The starting design was a 113-residue nanobody aimed at molybdopterin-guanine dinucleotide biosynthesis protein A from Paenibacillus. All structures and binding effects here are computed estimates, untested by experiment.

Target: MLSGVILAGGNHGSTKGESTVFRRIQGETLLQRQIREMRKCCGEITIVADDPRPFLRQVDRDIRIITDYYVGKGMLGGMHAGLSLSKHRAVWIIGCHMPYPSVDAAELMALRLEEGLDAVLPMIGGRLHPLHGIYDRSCAVYFGQFLENGHTEADGLVHQLRYQAVAETDFGYQGMDVGFVRTLEEGGEALTGFLAGEGQASKSFK

Starting nanobody: EVQLVESGGGVVQPGGSLRLSCVASRIITGGRLMAWYRQTPGNQRDWLATIFTAGLLSYADSVKGRFTVSRDNAKNTVYLQMNSLRPEDTALYYCRDFWRDYWGQGTLVTVSS

Folding the sequences together gives this model.
């Protein structure tokens, strides 16, 4: 079983301070789409939000809503909180702007979460996509240490993790499109991935 | 508790076909990531094919185009259709439930030349 973690973020930006997970596609919120997909293989789902109150009326009572321990540390604070409270070893983390999460992509990555790895991450469009990734919950300690040292950049933390990248060609070999990493941004669509070095899979281990 | 039972193995001539079944003891809810493996004496189990929870299918190069995985949720059964069988396909065939880490006991396929 996977533990599912949804990083709902804060109520920032030009969306009038409302989390992007409440934006609708074809009559359904991003949050509803994310939960529906995660329920296919997750034994639990946790939402990490700055303010839990808007979520209390939006989800079933079995979904845990938490705030992060490292207040004001953005995405990494949310990931730390979600990893720290997850019951299962393998944790599927998705970002709030992701309308098309894929349980099959998550399962492909989870199959490759071998002993000694901290994460399995998609490498698509020359970029790592940590906001649709599989993490070993034990790596929460590295998130905590990184944040306590005053660092907040996701790129810097990923370089310290022992991760395996799953290349776009590997997803294609499985017959899987890679639309699951697409994000929905106000005013357009953008990828939230970042380069780990020169656009190739990182081999760094800590 | 779920038990997996493989069946449909047997002896077949080269070029023949077999259909293997993997039956779960009860309806599986949640993740349904199932895979087929085979093992020859003295070797590790080789991955052959996977059916993902949402139904995506994946195959090893050695069997692509000859083997087909399918699932019947109403019968709690996953199938491996094996066509154009070769002597090197002789092995003990296993199914696996990945999320629960269950393996069946295997079913023997012998392709005699």
């Amino acid at each position: 079983m996977l533990s599912g973690v949804i990083l709902a973020g804060g109520n920032h930006g030009s969306t009038k301070g409302e989390s992007t997970v409440f934006r609708r596609i074809q009559g359904e919120t991003l949050l509803q789409r994310q939960i529906r997909e995660m329920r296919k293989c997750c034994g639990e789902i946790t939402i990490v939000a700055d303010d839990p109150r808007p979520f209390l009326r939006q989800v079933d009572r079995d979904i845990r809503i938490i705030t992060d321990y490292y207040v004001g540390k953005g995405m990494l604070g949310g990931m730390h909180a979600g990893l720290s409270l997850s019951k299962h070893r393998a944790v599927w983390i998705i970002g709030c702007h992701m309308p098309y999460p894929s349980v099959d992509a998550a399962e492909l990555m989870a199959l490759r979460l071998e002993e000694g790895l901290d994460a399995v991450l998609p490498m698509i469009g020359g970029r790592l996509h940590p906001l649709h990734g599989i993490y070993d919950r034990s790596c929460a300690v590295y998130f905590g240490q990184f944040l306590e040292n005053g660092h907040t950049e996701a790129d810097g933390l990923v370089h310290q993790l022992r991760y395996q990248a799953v290349a776009e060609t590997d997803f294609g070999y499985q017959g899987m499109d890679v639309g699951f990493v697409r994000t929905l941004e106000e005013g357009g669509e953008a990828l939230t991935g970042f380069l780990a070095g020169e656009g190739q899979a990182s081999k760094s281990f800590k | 508790e779920v038990q997996l039972v493989e069946s449909g193995g047997g002896v077949v001539q080269p070029g023949g076909s077999l259909r293997l079944s993997c039956v779960a003891s009860r309806i599986i809810t949640g993740g349904r990531l199932m895979a087929w493996y085979r093992q020859t004496p003295g070797n590790q189990r080789d991955w052959l094919a996977t059916i993902f929870t949402a139904g995506l299918l994946s195959y090893a190069d050695s069997v692509k185009g000859r083997f087909t995985v399918s699932r019947d949720n109403a019968k709690n059964t996953v199938y491996l259709q094996m066509n154009s069988l070769r002597p090197e396909d002789t092995a003990l065939y296993y199914c696996r439930d990945f999320w629960r880490d269950y393996w069946g006991q295997g079913t023997l396929v012998t392709v005699s030349s």

Numbering runs sequentially along each chain, without an antibody scheme. The nanobody laid CDR2 against the target helix bearing D104, E107, L108 and L111, with L33 from CDR1 and F98 and W99 from CDR3 alongside. On one flank, its G31 made a backbone hydrogen bond with target K40. On the other, CDR2 and framework residues met the target's Y173 to M176.

According to the model, the first candidate, T53S in CDR2, left binding about the same. Serine lost threonine's packing against target K40 but kept both hydrogen bonds to target E107, suggesting that the methyl group was dispensable.

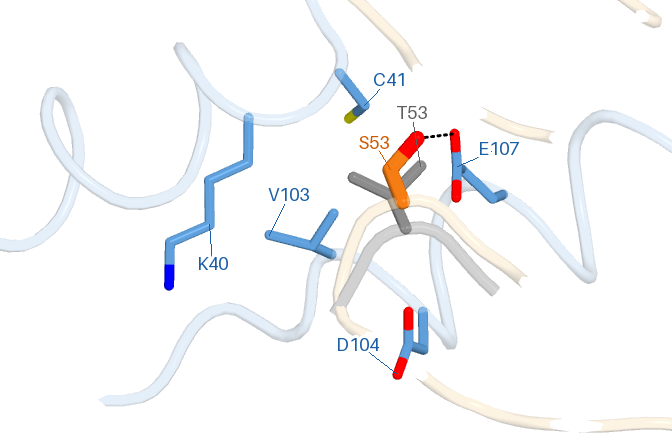
T53S near target K40 and E107, with the old side chain gray, the new one orange and target residues blue. These views use one predicted model apiece and draw its polar contacts as dashes; the discussion ignores those that don't recur across predictions.

Pairing G31Q with T53D brought a large predicted regression from the current lead, and no reliable pose emerged. Aspartate would put a negative charge beside target E107, while glutamine might disturb the backbone bond to target K40. Either or both could have been responsible.

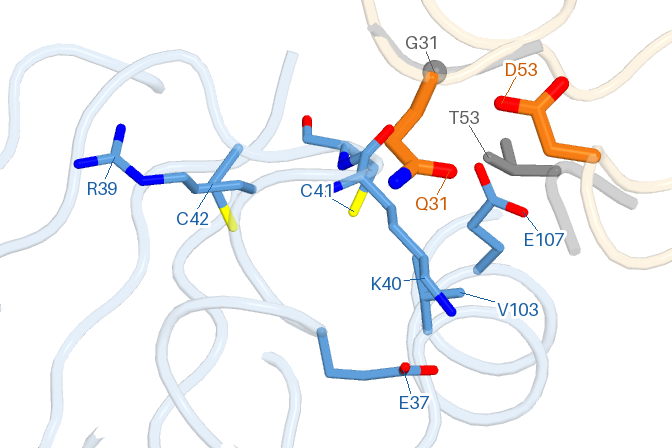
G31Q and T53D laid onto the earlier pose, near target K40 and E107.

With F52Y in CDR2, the complex was expected to be about as stable as before. Tyrosine packed against target D104, E107, L108 and L111 just as phenylalanine had, its hydroxyl adding no evident benefit.

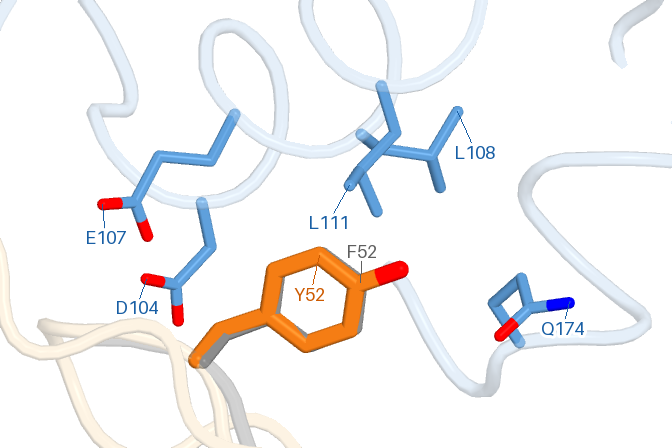
F52Y beside target D104, E107, L108 and L111.

W99M in CDR3 was predicted to bind far more loosely. Tryptophan had covered target M1, L2, E107 and A110 and hydrogen-bonded to E107. Methionine has neither the broad ring nor its NH donor, which may be why the model could not place this candidate with confidence.

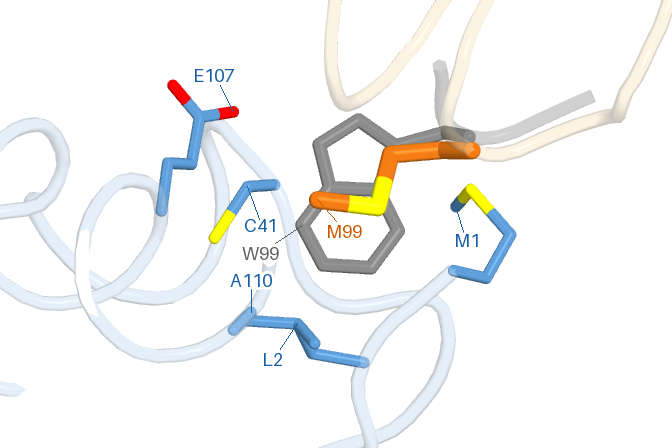
W99M among target M1, L2, E107 and A110.

T53R seemed to hurt modelled binding badly, leaving the pose uncertain. Arginine might look like a partner for target E107, but it probably needed too much room where a short hydroxyl side chain had fitted beside target K40.

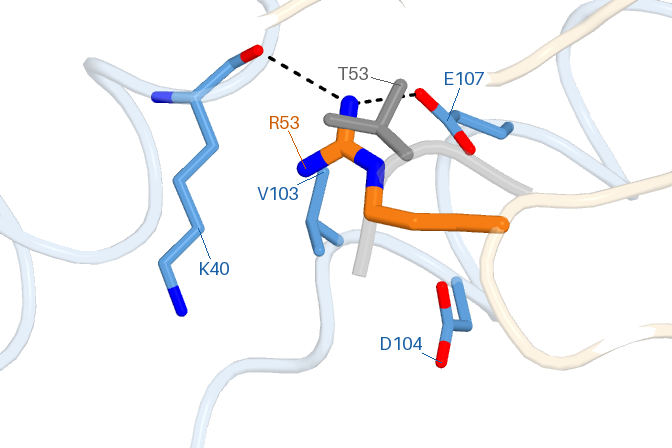
T53R near target K40, D104 and E107.

F52H sharply lowered predicted binding and gave no dependable pose. Histidine's smaller, more polar ring was presumably a poor substitute for phenylalanine against target L108 and L111.

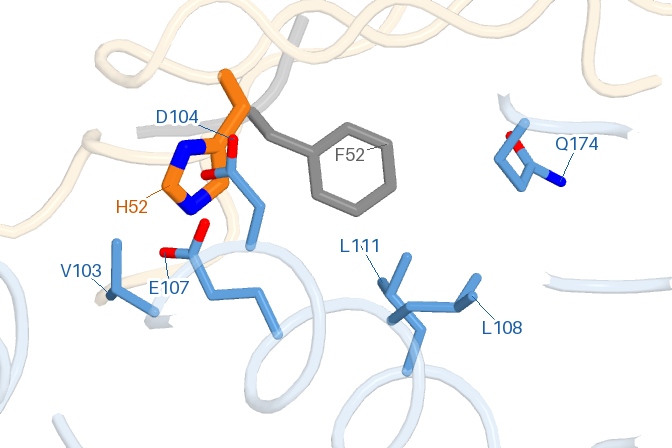
F52H laid onto the earlier pose, near target E107, L108 and L111.

In the model, G31R in CDR1 decreased binding, and the placement became doubtful. Glycine had bonded backbone to backbone with target K40. Arginine may have restricted that loop shape or brought unwelcome positive charge near the lysine.

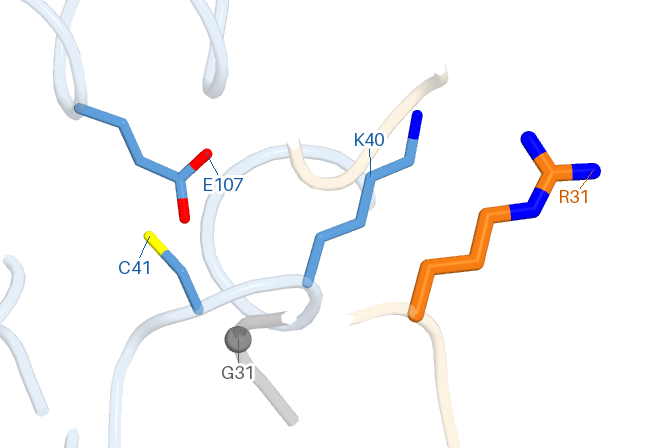
G31R laid onto the earlier pose, beside target K40, C41 and E107.

L56A in CDR2 was a large predicted improvement and became the current lead. Alanine gave up leucine's packing on target Q174 and G175 but still touched target D104 and M176, keeping the backbone bond to D104. Binder T53 also gained contact with target V103. Shedding bulk may have let the loop settle more comfortably.

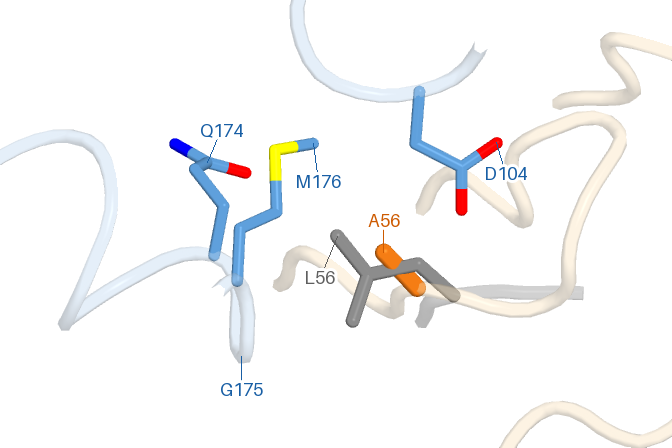
L56A between target D104, Q174, G175 and M176.

Adding F52R to this lead was expected to make the complex far less stable, and no convincing pose was found. Phenylalanine had been packing on target D104, E107, L108 and M176. Despite the two acids, a flexible, charged side chain apparently could not replace a flat, hydrophobic ring.

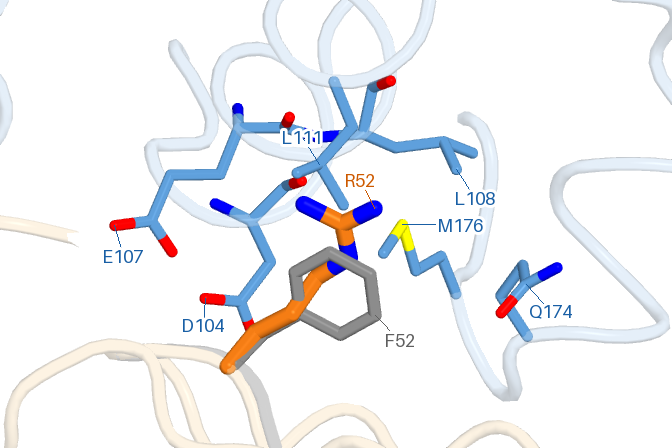
F52R laid onto the earlier pose, near target D104, E107, L108 and M176.

T29S with S58G came out as probably tighter, and both were carried into the new lead. Binder position 29 made no lasting target contact either way. Position 58 lost its hydrogen bond and packing with target Q174, and only grazed that residue and Y173. Meanwhile, binder W47 gained packing on target Y173, F52 on target Q174, and L57 formed a backbone bond with target G175. Glycine may have allowed a closer approach, though neither mutation was tested alone.

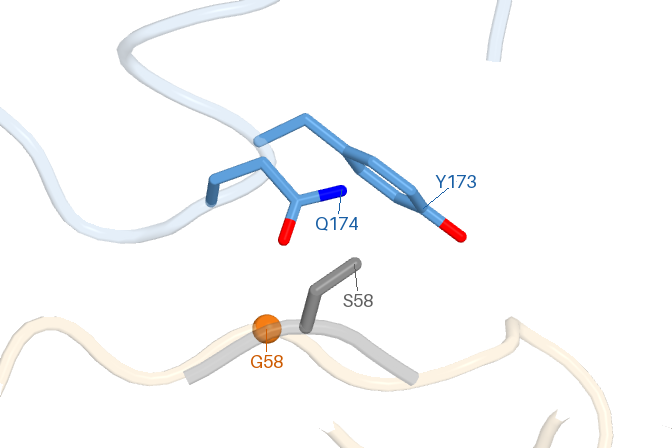
S58G beside target Y173 and Q174.

F52H, tried on the updated lead, again appeared to damage modelled binding severely, with no trustworthy placement. Phenylalanine now touched target D104, E107, L108, Q174 and M176, and histidine seemed no better suited to this adjusted site.

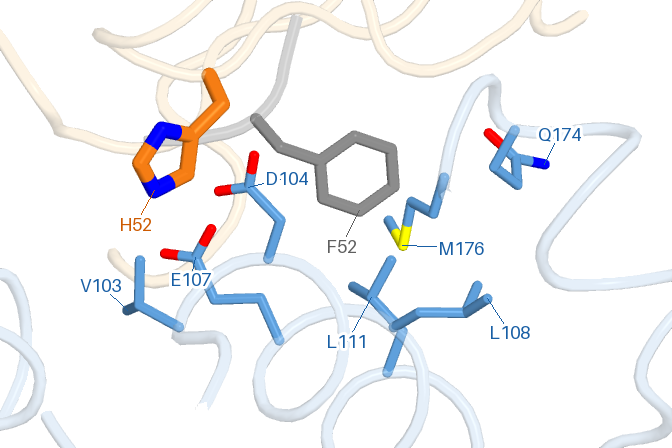
F52H laid onto the earlier pose, near target D104, L108, Q174 and M176.

L57T in CDR2 kept predicted binding steady, and the lead retained leucine. Both residues bonded to target G175 through the backbone, which probably made the side chain unimportant.

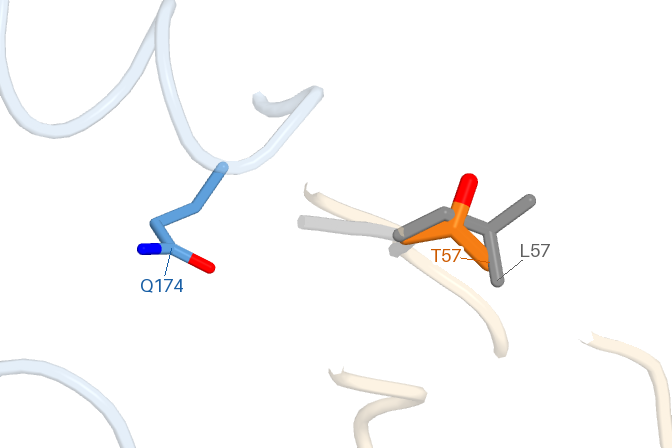
L57T near target Q174.

The model had G31S with A54T greatly decreasing binding. Serine lost the backbone bond to target K40, while threonine replaced alanine's backbone bond to target D104 with a side-chain bond and packing. The nanobody shifted: its W47 left target Y173 for L111, and its T53 lost a backbone bond to target D104. The new contacts apparently did not compensate, and the mutations' separate effects are unknown.

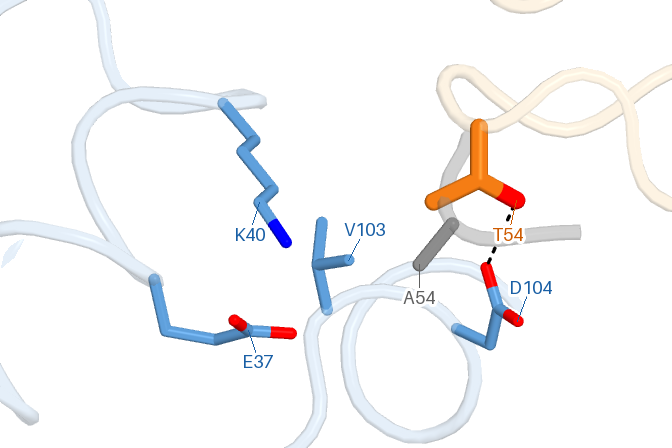
A54T with target E37, K40, V103 and D104.

L33Y in CDR1 marked a steep predicted decline from the current lead. Tyrosine packed on target E107 and L111 just as leucine had, so the contacts do not explain the result.

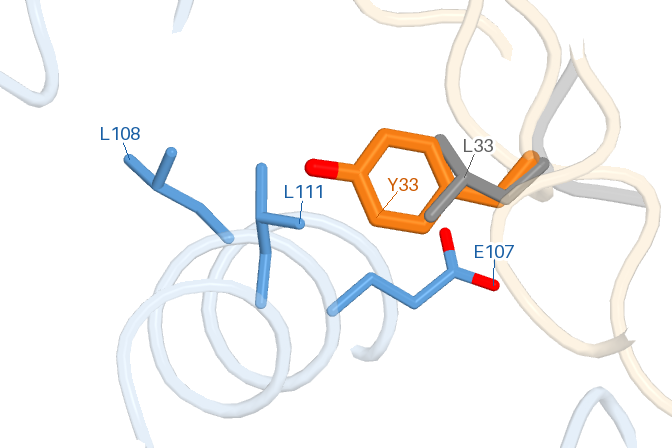
L33Y against target E107, L108 and L111.

With G30Q in CDR1, the complex was expected to be more stable, making this the new lead. Glycine had merely brushed target K40 and C41. Glutamine packed on target M1 and K40 and hydrogen-bonded to the backbone of target R39 and C42, its long, neutral amide apparently suiting this edge. Binder W99 also gained contact with target C41, although binder Y59 lost a backbone bond to target Y173.

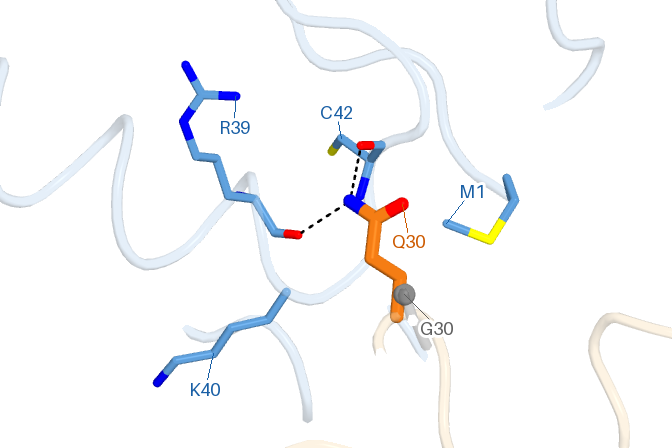
G30Q among target M1, R39, K40 and C42.

R100I in CDR3 was predicted to be much looser. Arginine had only skimmed target M1, and isoleucine made no steady contact. Yet binder Q30 lost both its bonds to the target backbone and W99 lost target C41, so arginine may have been supporting its neighbors indirectly.

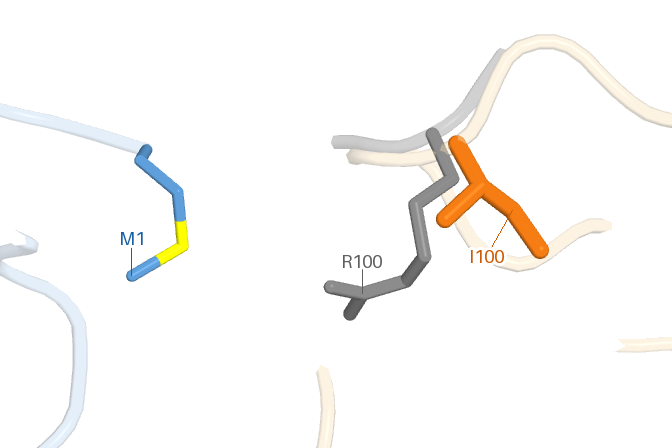
R100I near target M1.

G55S in CDR2 appeared to harm computed binding greatly, and the pose could not be pinned down. Glycine's backbone had bonded to target D104. The turn may depend on a conformation that glycine adopts more easily than serine.

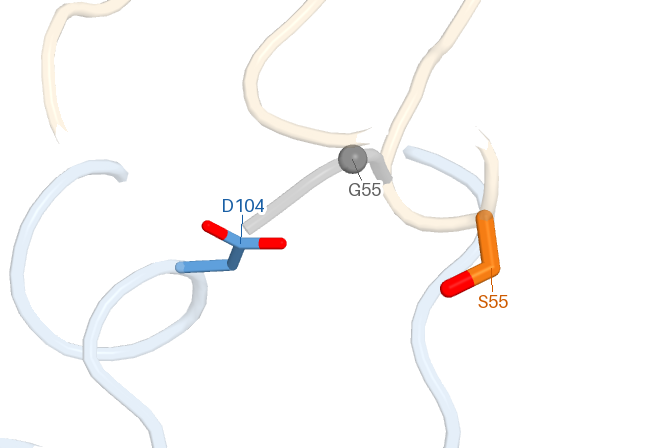
G55S laid onto the earlier pose, beside target D104.

The best design overall carried T29S, G30Q, L56A and S58G. It was predicted to bind far better than the start, with a confidently modelled interface.

Final nanobody: EVQLVESGGGVVQPGGSLRLSCVASRIISQGRLMAWYRQTPGNQRDWLATIFTAGALGYADSVKGRFTVSRDNAKNTVYLQMNSLRPEDTALYYCRDFWRDYWGQGTLVTVSS

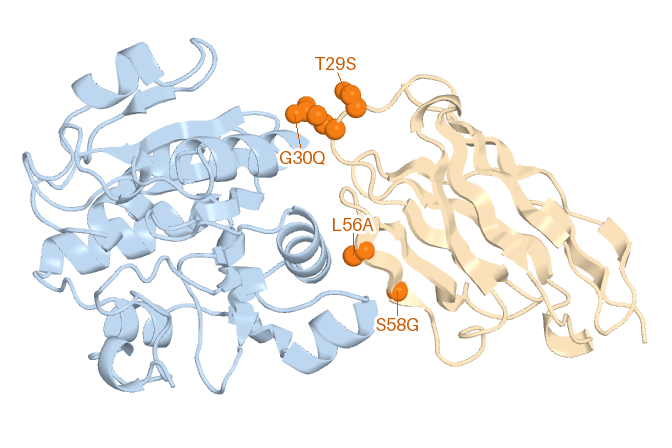
The final complex, with the target pale blue, the binder pale orange and side chains that differ from the start as orange spheres.

For this target, the predictions favor a compact CDR2 whose backbone, from 53 to 56, bonds to target D104. That means threonine or serine at binder position 53, facing target E107, glycine at 55 and alanine at 56, with alanine the safer choice at 54. Around this turn they favor phenylalanine or tyrosine at 52, leucine at 33 and tryptophan at 99 against the target helix, where binder F98 also covers target L111.

At the flanks, they favor glutamine at binder position 30 to reach the target backbone at R39 and C42, glycine at 31 beside target K40, and arginine retained at 100. Position 57 contributes through its backbone, and glycine at 58 looks useful, though it was only tested alongside T29S. They argue against histidine or arginine at 52, methionine at 99, tyrosine at 33, and extra bulk at 31, 53 or 55. Although the target presents two acids at the center, neither arginine placed near them helped: the modelled interface preferred close fit, ring packing and backbone hydrogen bonds.